# Side-chain changes in a minibinder against ribosomal protein bS6

Target, the bacterial small ribosomal subunit protein bS6: MFVLRRYETIFITHPELTEEDFSELQEKINSILTGFKGELIRLDDWGVRKLTYQIRKNTRGRFFLLDYVAGTDLIRELERNLRLSERVLRFQTVKIDDQVSPESLKALQEAAGAEKAKPADRSEPPAEIKVAEEPPQEGGEKA

Starting binder, 93 residues: GSRLKIRLRKDENGRPLIEVTYPENRPGESIPFPDNVKGSPFLQVPKPDDVDEVISELRRLGFKVEPLFRTPSGSVLLEVQATKPFEEILRQQ

Here is the predicted structure of the unmutated complex.
């Protein structure tokens, strides 16, 4: 039984990525997924945003979310390619789930497909983070 | 609680890093220290339950933290900015 883990890779490209550049990047990503028996859940274009700090002298970057299932070898190859790409300013991968059943994977892919019918929402509000305001009593009871 | 840890370190080449260690044997993450010369590091927090504590700890250490995105899985991408030089924060650690 092969264990597929769910990952999210957020990568940031130059803001002026051409359609040709994007197609090449997308084809490379798809080739890696297919070649390493991974499965795409979604690739979202979150649009160009101003960077609070520059990355390689860029004050803006175009953000993408890649959500997928993979084994470790796939991640290594994906990140190697992102690291070598002159168009990619930064990337970061996190594991979201240790095991994804075939039923869960199908459900995730179907949900992502239904959402793809909508325009990419670059104005989507950031998830409101419910920061517990620092409690007045730091020395309260331990959890 | 305060079971996660955020530490400043240098890597084997002397490069300043922020290191995040999550409890329960989850993989930690390291990002470059966000100095005013380089681009801003982004920290992705995979579990929403950890986000408040990560933000609180970073702010306690003197970072400005802005949540940018919540992904479909619920992870949160944070933008992290230093308000003090690395050595000053390290000394206070």
């Amino acid at each position: 039984m092969f264990v597929l883990r769910r990952y999210e890779t957020i990568f940031i490209t130059h803001p002026e990525l051409t359609e040709e550049d994007f197609s090449e990047l997308q084809e490379k990503i798809n080739s890696i997924l297919t070649g390493f028996k991974g499965e795409l859940i979604r690739l979202d274009d979150w649009g160009v945003r101003k960077l609070t700090y520059q990355i390689r002298k860029n004050t803006r970057g175009r953000f993408f979310l890649l959500d997928y299932v993979a084994g470790t070898d796939l991640i290594r190859e994906l990140e190697r390619n992102l690291r070598l790409s002159e168009r990619v300013l930064r990337f970061q991968t996190v594991k979201i789930d240790d095991q994804v059943s075939p039923e869960s994977l199908k459900a995730l892919q179907e949900a992502a497909g239904a959402e793809k019918a909508k325009p990419a929402d670059r104005s989507e509000p950031p998830a409101e983070i419910k920061v517990a305001e620092e409690p007045p009593q730091e020395g309260g009871e331990k959890a | 609680g305060s079971r996660l840890k955020i530490r400043l370190r240098k890597d084997e080449n002397g490069r300043p890093l922020i290191e995040v260690t999550y409890p329960e044997n989850r993989p930690g993450e390291s990002i470059p220290f966000p100095d005013n010369v380089k681009g801003s590091p982004f920290l992705q927090v995979p579990k929403p339950d950890d986000v408040d504590e990560v933000i609180s700890e970073l702010r306690r250490l003197g970072f400005k933290v802005e949540p940018l995105f919540r992904t479909p899985s619920g992870s949160v991408l944070l933008e992290v900015q230093a308000t003090k030089p690395f050595e000053e924060i390290l000394r206070q650690q």

The site lies across the target's β-sheet and nearby loops. Binder Phe42, Phe69 and Leu77 cover a hydrophobic surface that includes target Ile10, Ile12, Trp46 and Phe63, while binder Gln44, Thr71, Ser73 and Ser75 hydrogen-bond to target Glu8. At one edge, binder Ser40 and Gln81 rest against target Tyr53.

All structures and effects on binding described here are inferred by computation, not observed in experiments. Each design is compared with the parent sequence, the best one up to that point, and all mutations are in the binder.

## Strand 4 and the turn beside target Glu8

The first design carries p.Phe42Pro, and its predicted binding is weaker. Phe42, on strand 4, lies against target Ile12 and Arg90 and makes a backbone hydrogen bond to target Gln92. Proline has neither an aromatic ring nor a backbone NH, and it fits poorly in strands. The model finds no reliable placement for this binder.

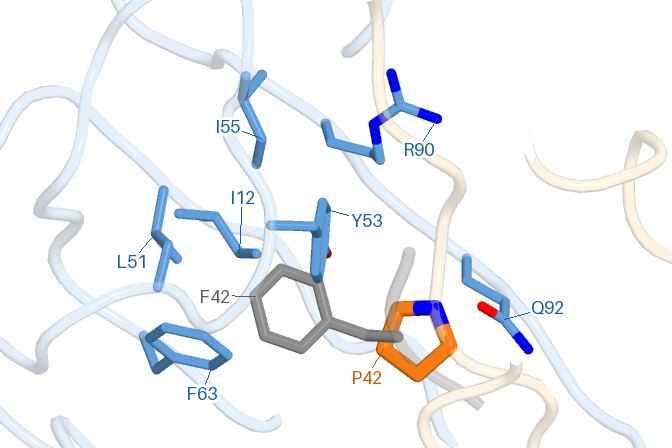
Binder p.Phe42Pro near target Ile12, Arg90 and Gln92, with the old side chain gray, the new one orange and target residues blue. Here and below, any dashes link polar atoms that lie close in one sampled model; the text counts only contacts that most of the models share.

With p.Ser73Phe, the design is far less likely to bind, by the model. Ser73 sits in the turn between strands 5 and 6, hydrogen-bonded to target Glu8 and touching target Ile96. Phenylalanine removes the hydroxyl and may crowd the carboxylate, although the resulting complex is too uncertain to confirm a clash.

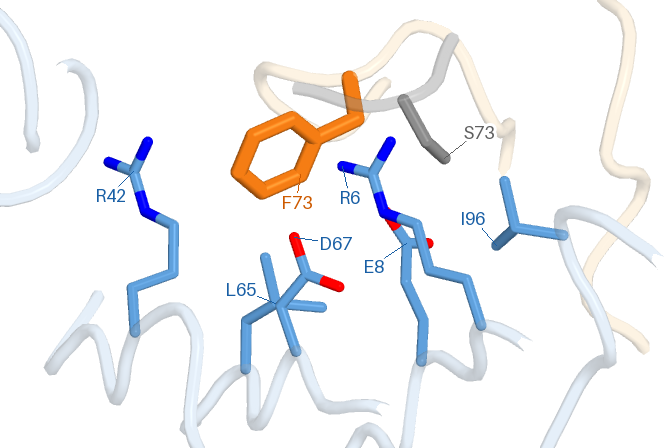
Binder p.Ser73Phe beside target Arg6, Glu8 and Ile96.

The predicted effect of p.Phe42Thr is negative, and no dependable binding mode emerges. Threonine suits a strand and retains the backbone NH, so proline's unusual backbone is probably not the whole explanation at this position. Both replacements lack the large nonpolar surface that meets target Ile12.

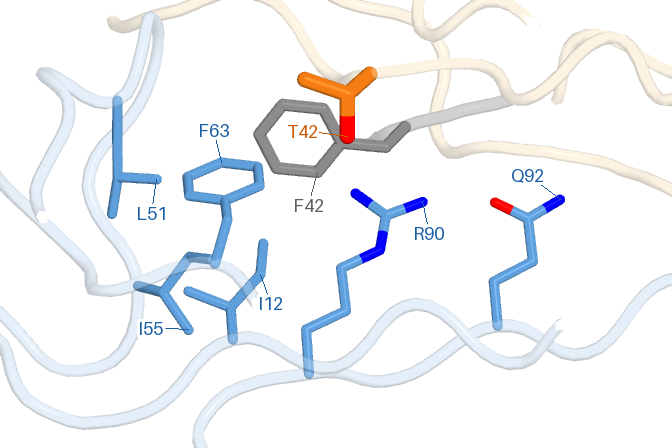
Binder p.Phe42Thr with target Ile12, Phe63, Arg90 and Gln92.

Combining p.Lys38Asn, p.Gly39Lys and p.Pro72Leu weakens predicted binding. In the parent sequence, Lys38 has no lasting target contact, Gly39 grazes target Tyr53, and Pro72 nestles against target Arg42 and Leu65. Replacing glycine or proline can alter local backbone shape, but the new complex is poorly defined and no single mutation can be blamed.

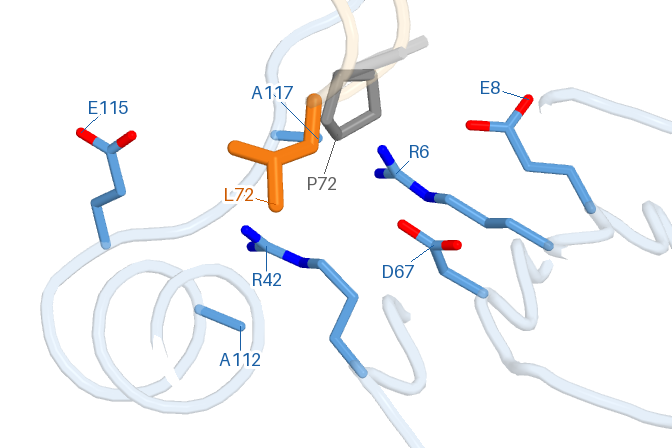
Binder p.Pro72Leu near target Arg6, Glu8 and Arg42.

A design with p.Gly39Pro, p.Gln44Phe and p.Ile89Leu is less likely to bind, by the model. The binder shifts, with Pro39 against target Tyr53 and Ile55, and Phe44 against target Ile10, Gln92 and Val94. Position 89, in helix 2, stays clear of the target. The added packing comes at the expense of Gln44's hydrogen bond to target Glu8, one plausible source of the decline.

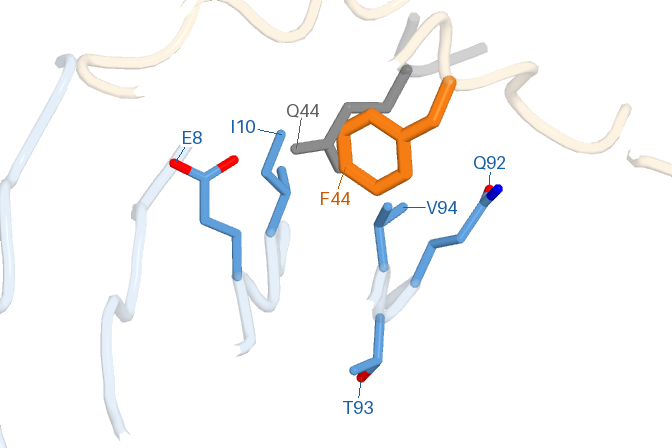
Binder p.Gln44Phe among target Glu8, Ile10, Gln92 and Val94.

Predicted binding is weaker for p.Phe42Trp with p.Arg59Tyr and p.Gln81Ile, and the binder's position becomes uncertain. Tryptophan is aromatic but may be too bulky for the space by target Ile12. Isoleucine replaces a glutamine on strand 6 that rested on target Tyr53, while Arg59, in helix 1, had no regular contact to lose. Their contributions cannot be separated.

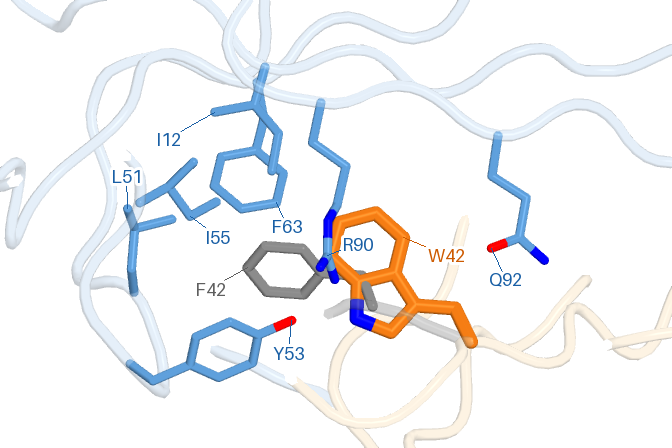
Binder p.Phe42Trp near target Ile12, Tyr53, Phe63 and Arg90.

## Strands 3 to 6 across the target sheet

On its own, p.Leu68Ala has a negative predicted effect. Leu68, on strand 5, only brushes target Arg49 and Pro126. Alanine loses these contacts and the binder moves, bringing Phe42 against target Ile10. Such marginal contacts hardly explain the result; the leucine may instead help support the binder's own sheet.

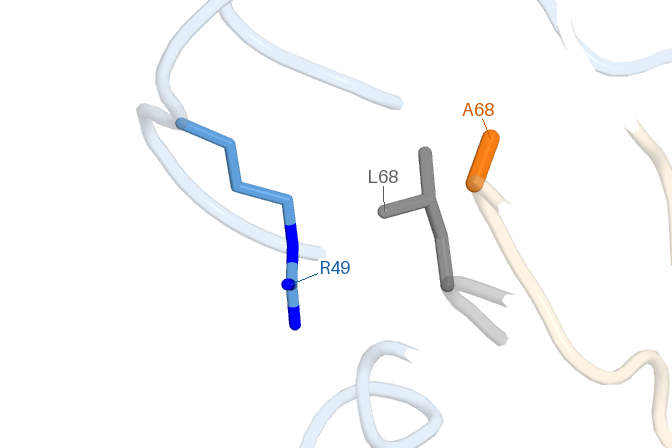
Binder p.Leu68Ala beside target Arg49.

The mutation p.Ile31Val gives stronger predicted binding. Either side chain, on strand 3, makes only glancing contact with target Gln92, so the gain has no obvious local explanation. Removing one carbon while keeping β-branching may let the binder settle differently: it does shift, and Phe42 now lies on target Ile12 and Phe63. This design becomes the parent sequence.

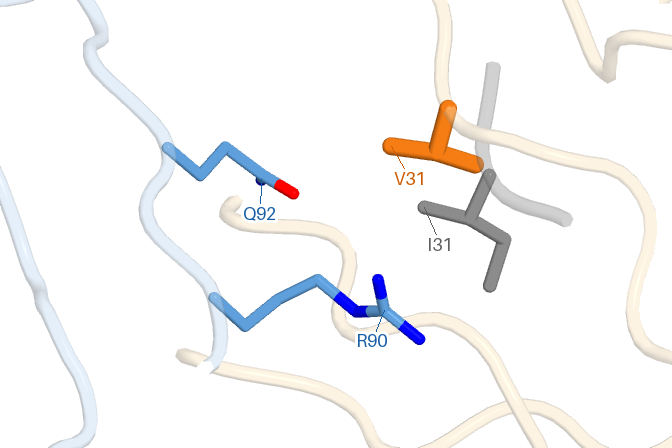
Binder p.Ile31Val near target Arg90 and Gln92.

Together, p.Arg59Tyr, p.Pro72Ala and p.Leu77Ala make binding much less likely, by the model, which cannot place the binder with confidence. Arg59 was not a steady contact, but Pro72 covered target Arg42 and Leu65, and Leu77 on strand 6 covered target Ile10 and Phe63. The alanines probably leave gaps in this packing, though neither is tested alone.

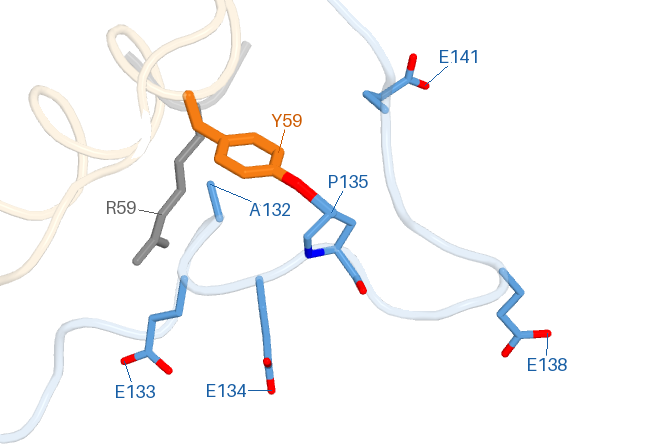
Binder p.Arg59Tyr with target Ala132, Glu133, Glu134 and Pro135.

For p.Phe42Asn, the predicted effect is negative. Asn42 makes a backbone hydrogen bond to target Gln92 but gives up the ring's contacts with target Ile12 and Phe63. A small polar amide is a poor partner for these nonpolar residues, and the backbone bond apparently does not compensate.

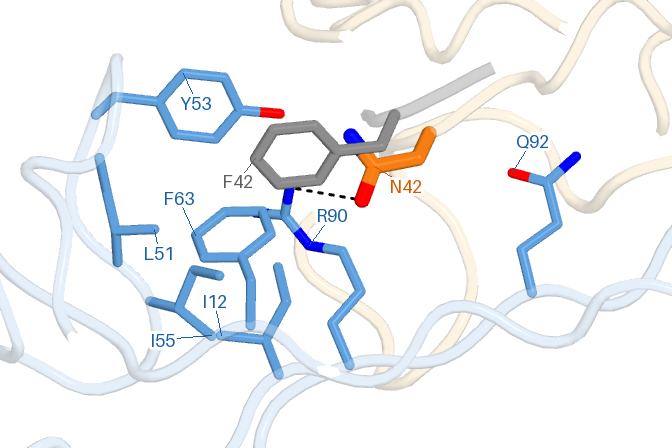
Binder p.Phe42Asn facing target Ile12, Phe63 and Gln92.

The combination of p.Ser40His, p.Ser73Leu and p.Glu79Leu leaves predicted binding far weaker, with no trustworthy arrangement of the complex. In the parent sequence, Ser40 rests on target Tyr53 and bonds to it through the binder backbone, Ser73 bonds to target Glu8, and Glu79 on strand 6 bonds to target Thr52 and its backbone. Leucine side chains cannot hydrogen-bond, so lost polar pairing is a likely contributor.

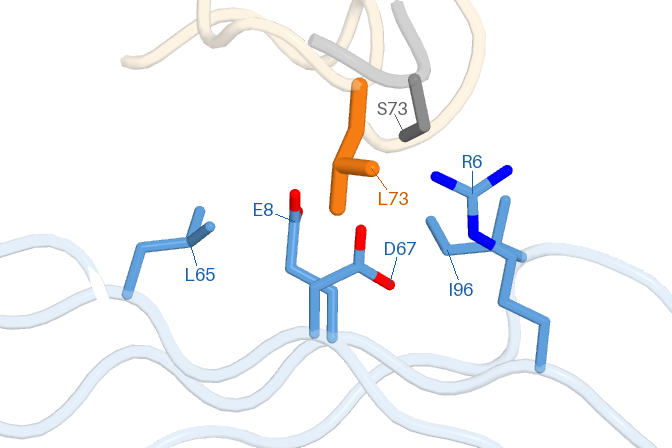
Binder p.Ser73Leu near target Glu8, Leu65 and Ile96.

A strongly negative predicted effect follows from p.Ser40Leu, p.Phe42Val and p.Arg59Leu. The binder shifts, and Leu40 stays against target Tyr53 without the backbone hydrogen bond. Val42 leaves target Ile12 and Phe63 and merely skims target Gln92, while position 59 remains out of contact. Valine may be too short to replace the ring despite being hydrophobic, but the design does not isolate it.

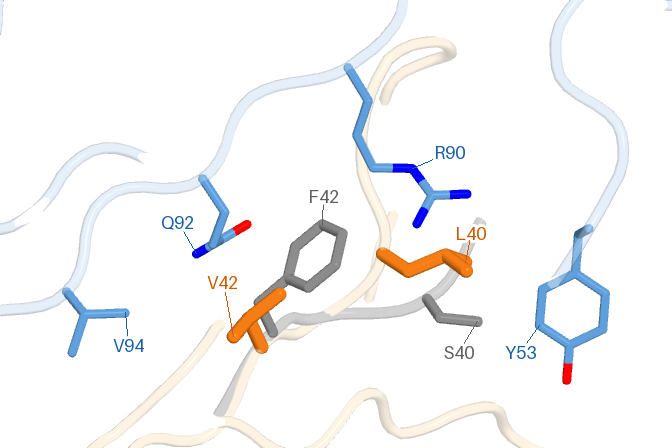
Binder p.Phe42Val and p.Ser40Leu with target Tyr53, Arg90 and Gln92, the old binder laid onto the new pose.

## The binder's loops and the rim of the site

With p.Pro27Glu, p.Pro41Val and p.Gln92Ile, the design is more likely to bind, by the model. Glu27 forms a salt bridge with target Lys95 from a loop position that had no steady contact, and binder Glu29 comes to lie on target Val94. Val41 loses proline's faint touch on target Tyr53 but may suit strand 4 better. Binder position 92, in helix 2, stays off the interface. The credit belongs to the set, and all three mutations enter the parent sequence.

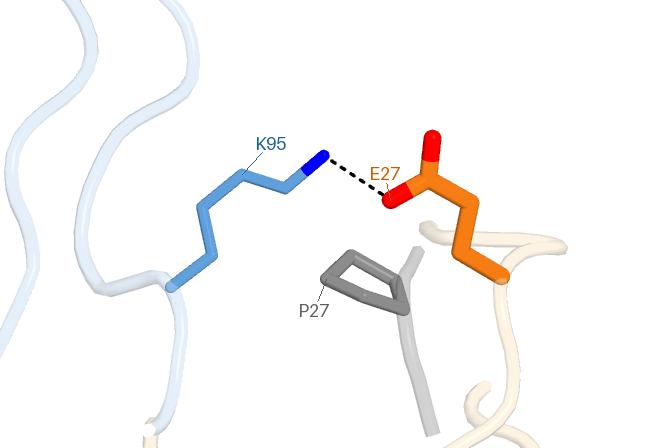
Binder p.Pro27Glu beside target Lys95.

Predicted binding is much stronger with p.Lys38Pro. Lysine in this loop only grazed target Tyr53, whereas proline sits against it. Proline rings pair well with aromatic faces, and a stiffer loop may also cost less to order on binding. The gain comes even though binder Glu29 and Glu79 lose their packing on target Val94 and Thr52, respectively. Pro38 is carried forward.

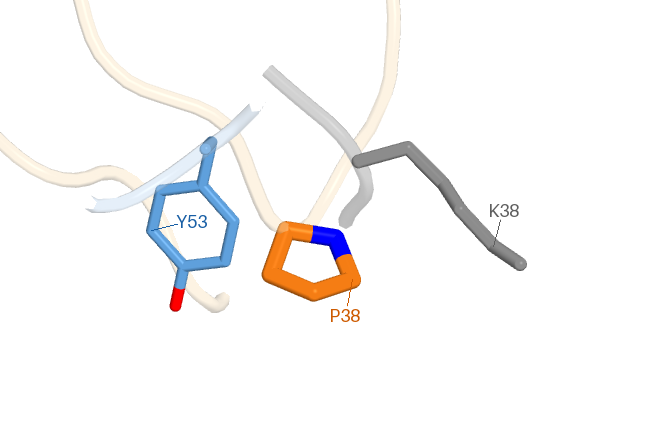
Binder p.Lys38Pro next to target Tyr53.

In this new parent sequence, p.Phe42Asn has a large negative predicted effect. The firm contact with target Ile12 and Phe63 gives way to light touches on target Ile12, Arg90 and Gln92. The intervening improvements do not appear to make the aromatic ring dispensable.

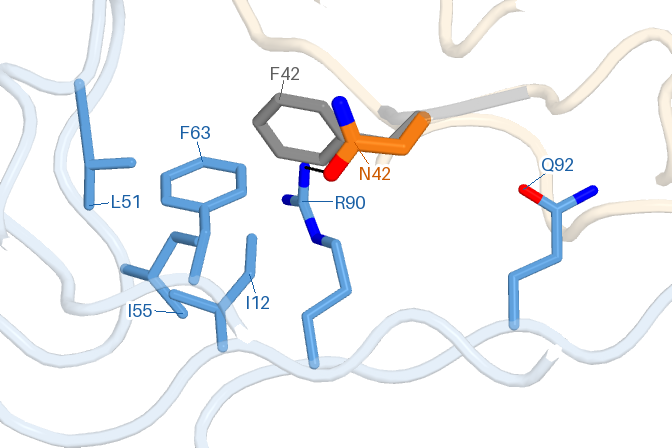
Binder p.Phe42Asn near target Ile12, Phe63, Arg90 and Gln92.

The design carrying p.Gly39Asp is far less likely to bind, by the model. Where glycine skimmed target Tyr53, aspartate forms a salt bridge with target Arg90 and a hydrogen bond to the backbone of target Arg56. The binder moves, Ser40 bonds to target Gln54 and Arg90, and Val31 meets target Gln92. However, Pro38 leaves target Tyr53, Thr71 leaves target Leu65, and Pro72 leaves target Arg42. The new polar contacts seem a poor exchange for that packing.

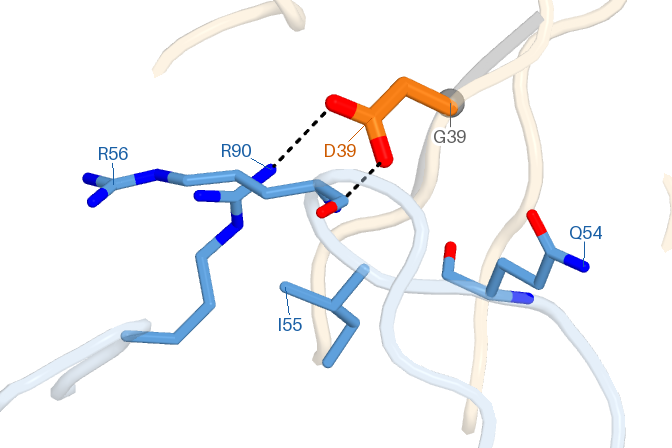
Binder p.Gly39Asp with target Gln54, Arg56 and Arg90, the old binder laid onto the new pose.

Changing strand 4 with p.Gly39Ala, p.Ser40Gly and p.Phe42Asn greatly weakens predicted binding. In a shifted complex, positions 39 and 40 lose their light contact with target Tyr53, and the Gly40 backbone bonds to target Arg90. Asn42 hydrogen-bonds to target Tyr53 instead of covering target Ile12 and Phe63. Glu79 gains contacts with target Thr52 and Tyr53, but Pro38 comes off that tyrosine. Since Asn42 alone causes a large predicted loss, the cost of the other mutations is unclear.

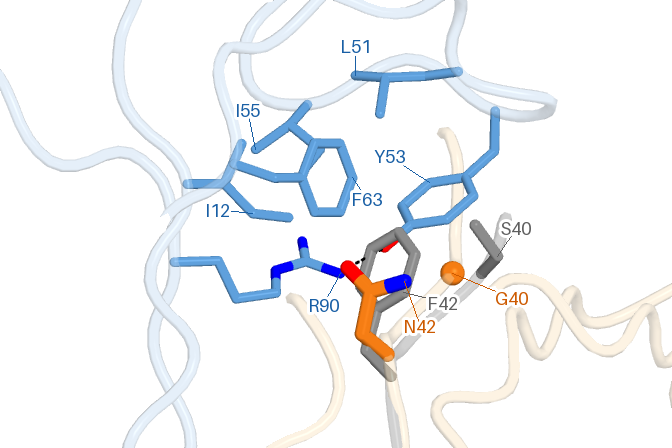
Binder p.Phe42Asn and p.Ser40Gly near target Ile12, Tyr53, Phe63 and Arg90.

The predicted effect of p.Glu29Val is about neutral. Both side chains, on strand 3, sit at the fringe of target Gln92 and Val94, which suggests that the charge here matters little. The parent sequence keeps Glu29.

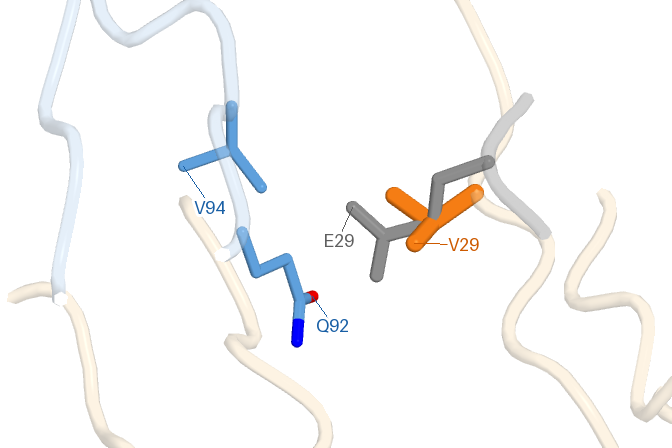
Binder p.Glu29Val near target Gln92 and Val94.

## The complete interface

The best design carries p.Pro27Glu, p.Ile31Val, p.Lys38Pro, p.Pro41Val and p.Gln92Ile. Its predicted binding is far stronger than that of the starting binder, and its interface is modelled with confidence.

Final binder: GSRLKIRLRKDENGRPLIEVTYPENREGESVPFPDNVPGSVFLQVPKPDDVDEVISELRRLGFKVEPLFRTPSGSVLLEVQATKPFEEILRIQ

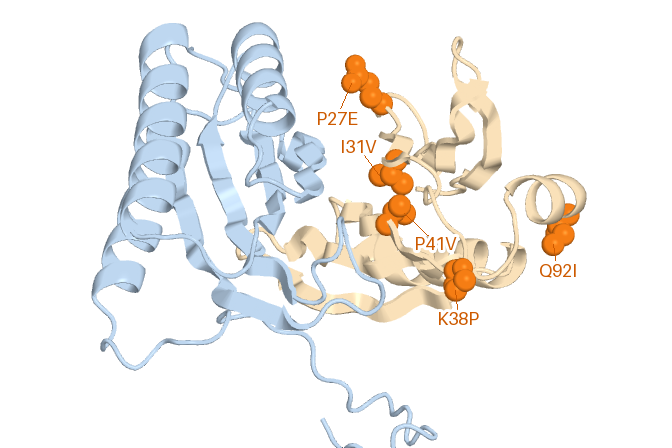
The whole final complex, with the target pale blue, the binder pale orange and side chains that differ from the start as orange spheres.

The predictions favor a binder that covers the target's hydrophobic surface closely. Binder position 42 is best served by phenylalanine against target Ile12 and Phe63, as every design replacing it fares worse. Nearby, binder Leu77 covers target Ile10 and Phe63, and binder Phe69, never varied, covers target Trp46, Arg49 and Phe63. Target Glu8 appears to want compact hydrogen-bond donors, supplied by binder Gln44, Thr71, Ser73 and Ser75.

At the rim, the model prefers binder Pro38 against target Tyr53, followed by Gly39, with Val31 on strand 3. The favored design also keeps binder Pro72 against target Arg42 and Leu65, Glu79 bonded to target Thr52, and Leu68, whose backbone pairs with target Ile129. Binder Glu27 is less certain, because its salt bridge is not among the final design's steady contacts, and position 29 accepts glutamate or valine.

The predictions argue against small or polar residues at binder position 42, bulky hydrophobic residues at 73, alanine at 68, and new charge pairs that draw the binder away from its existing packing.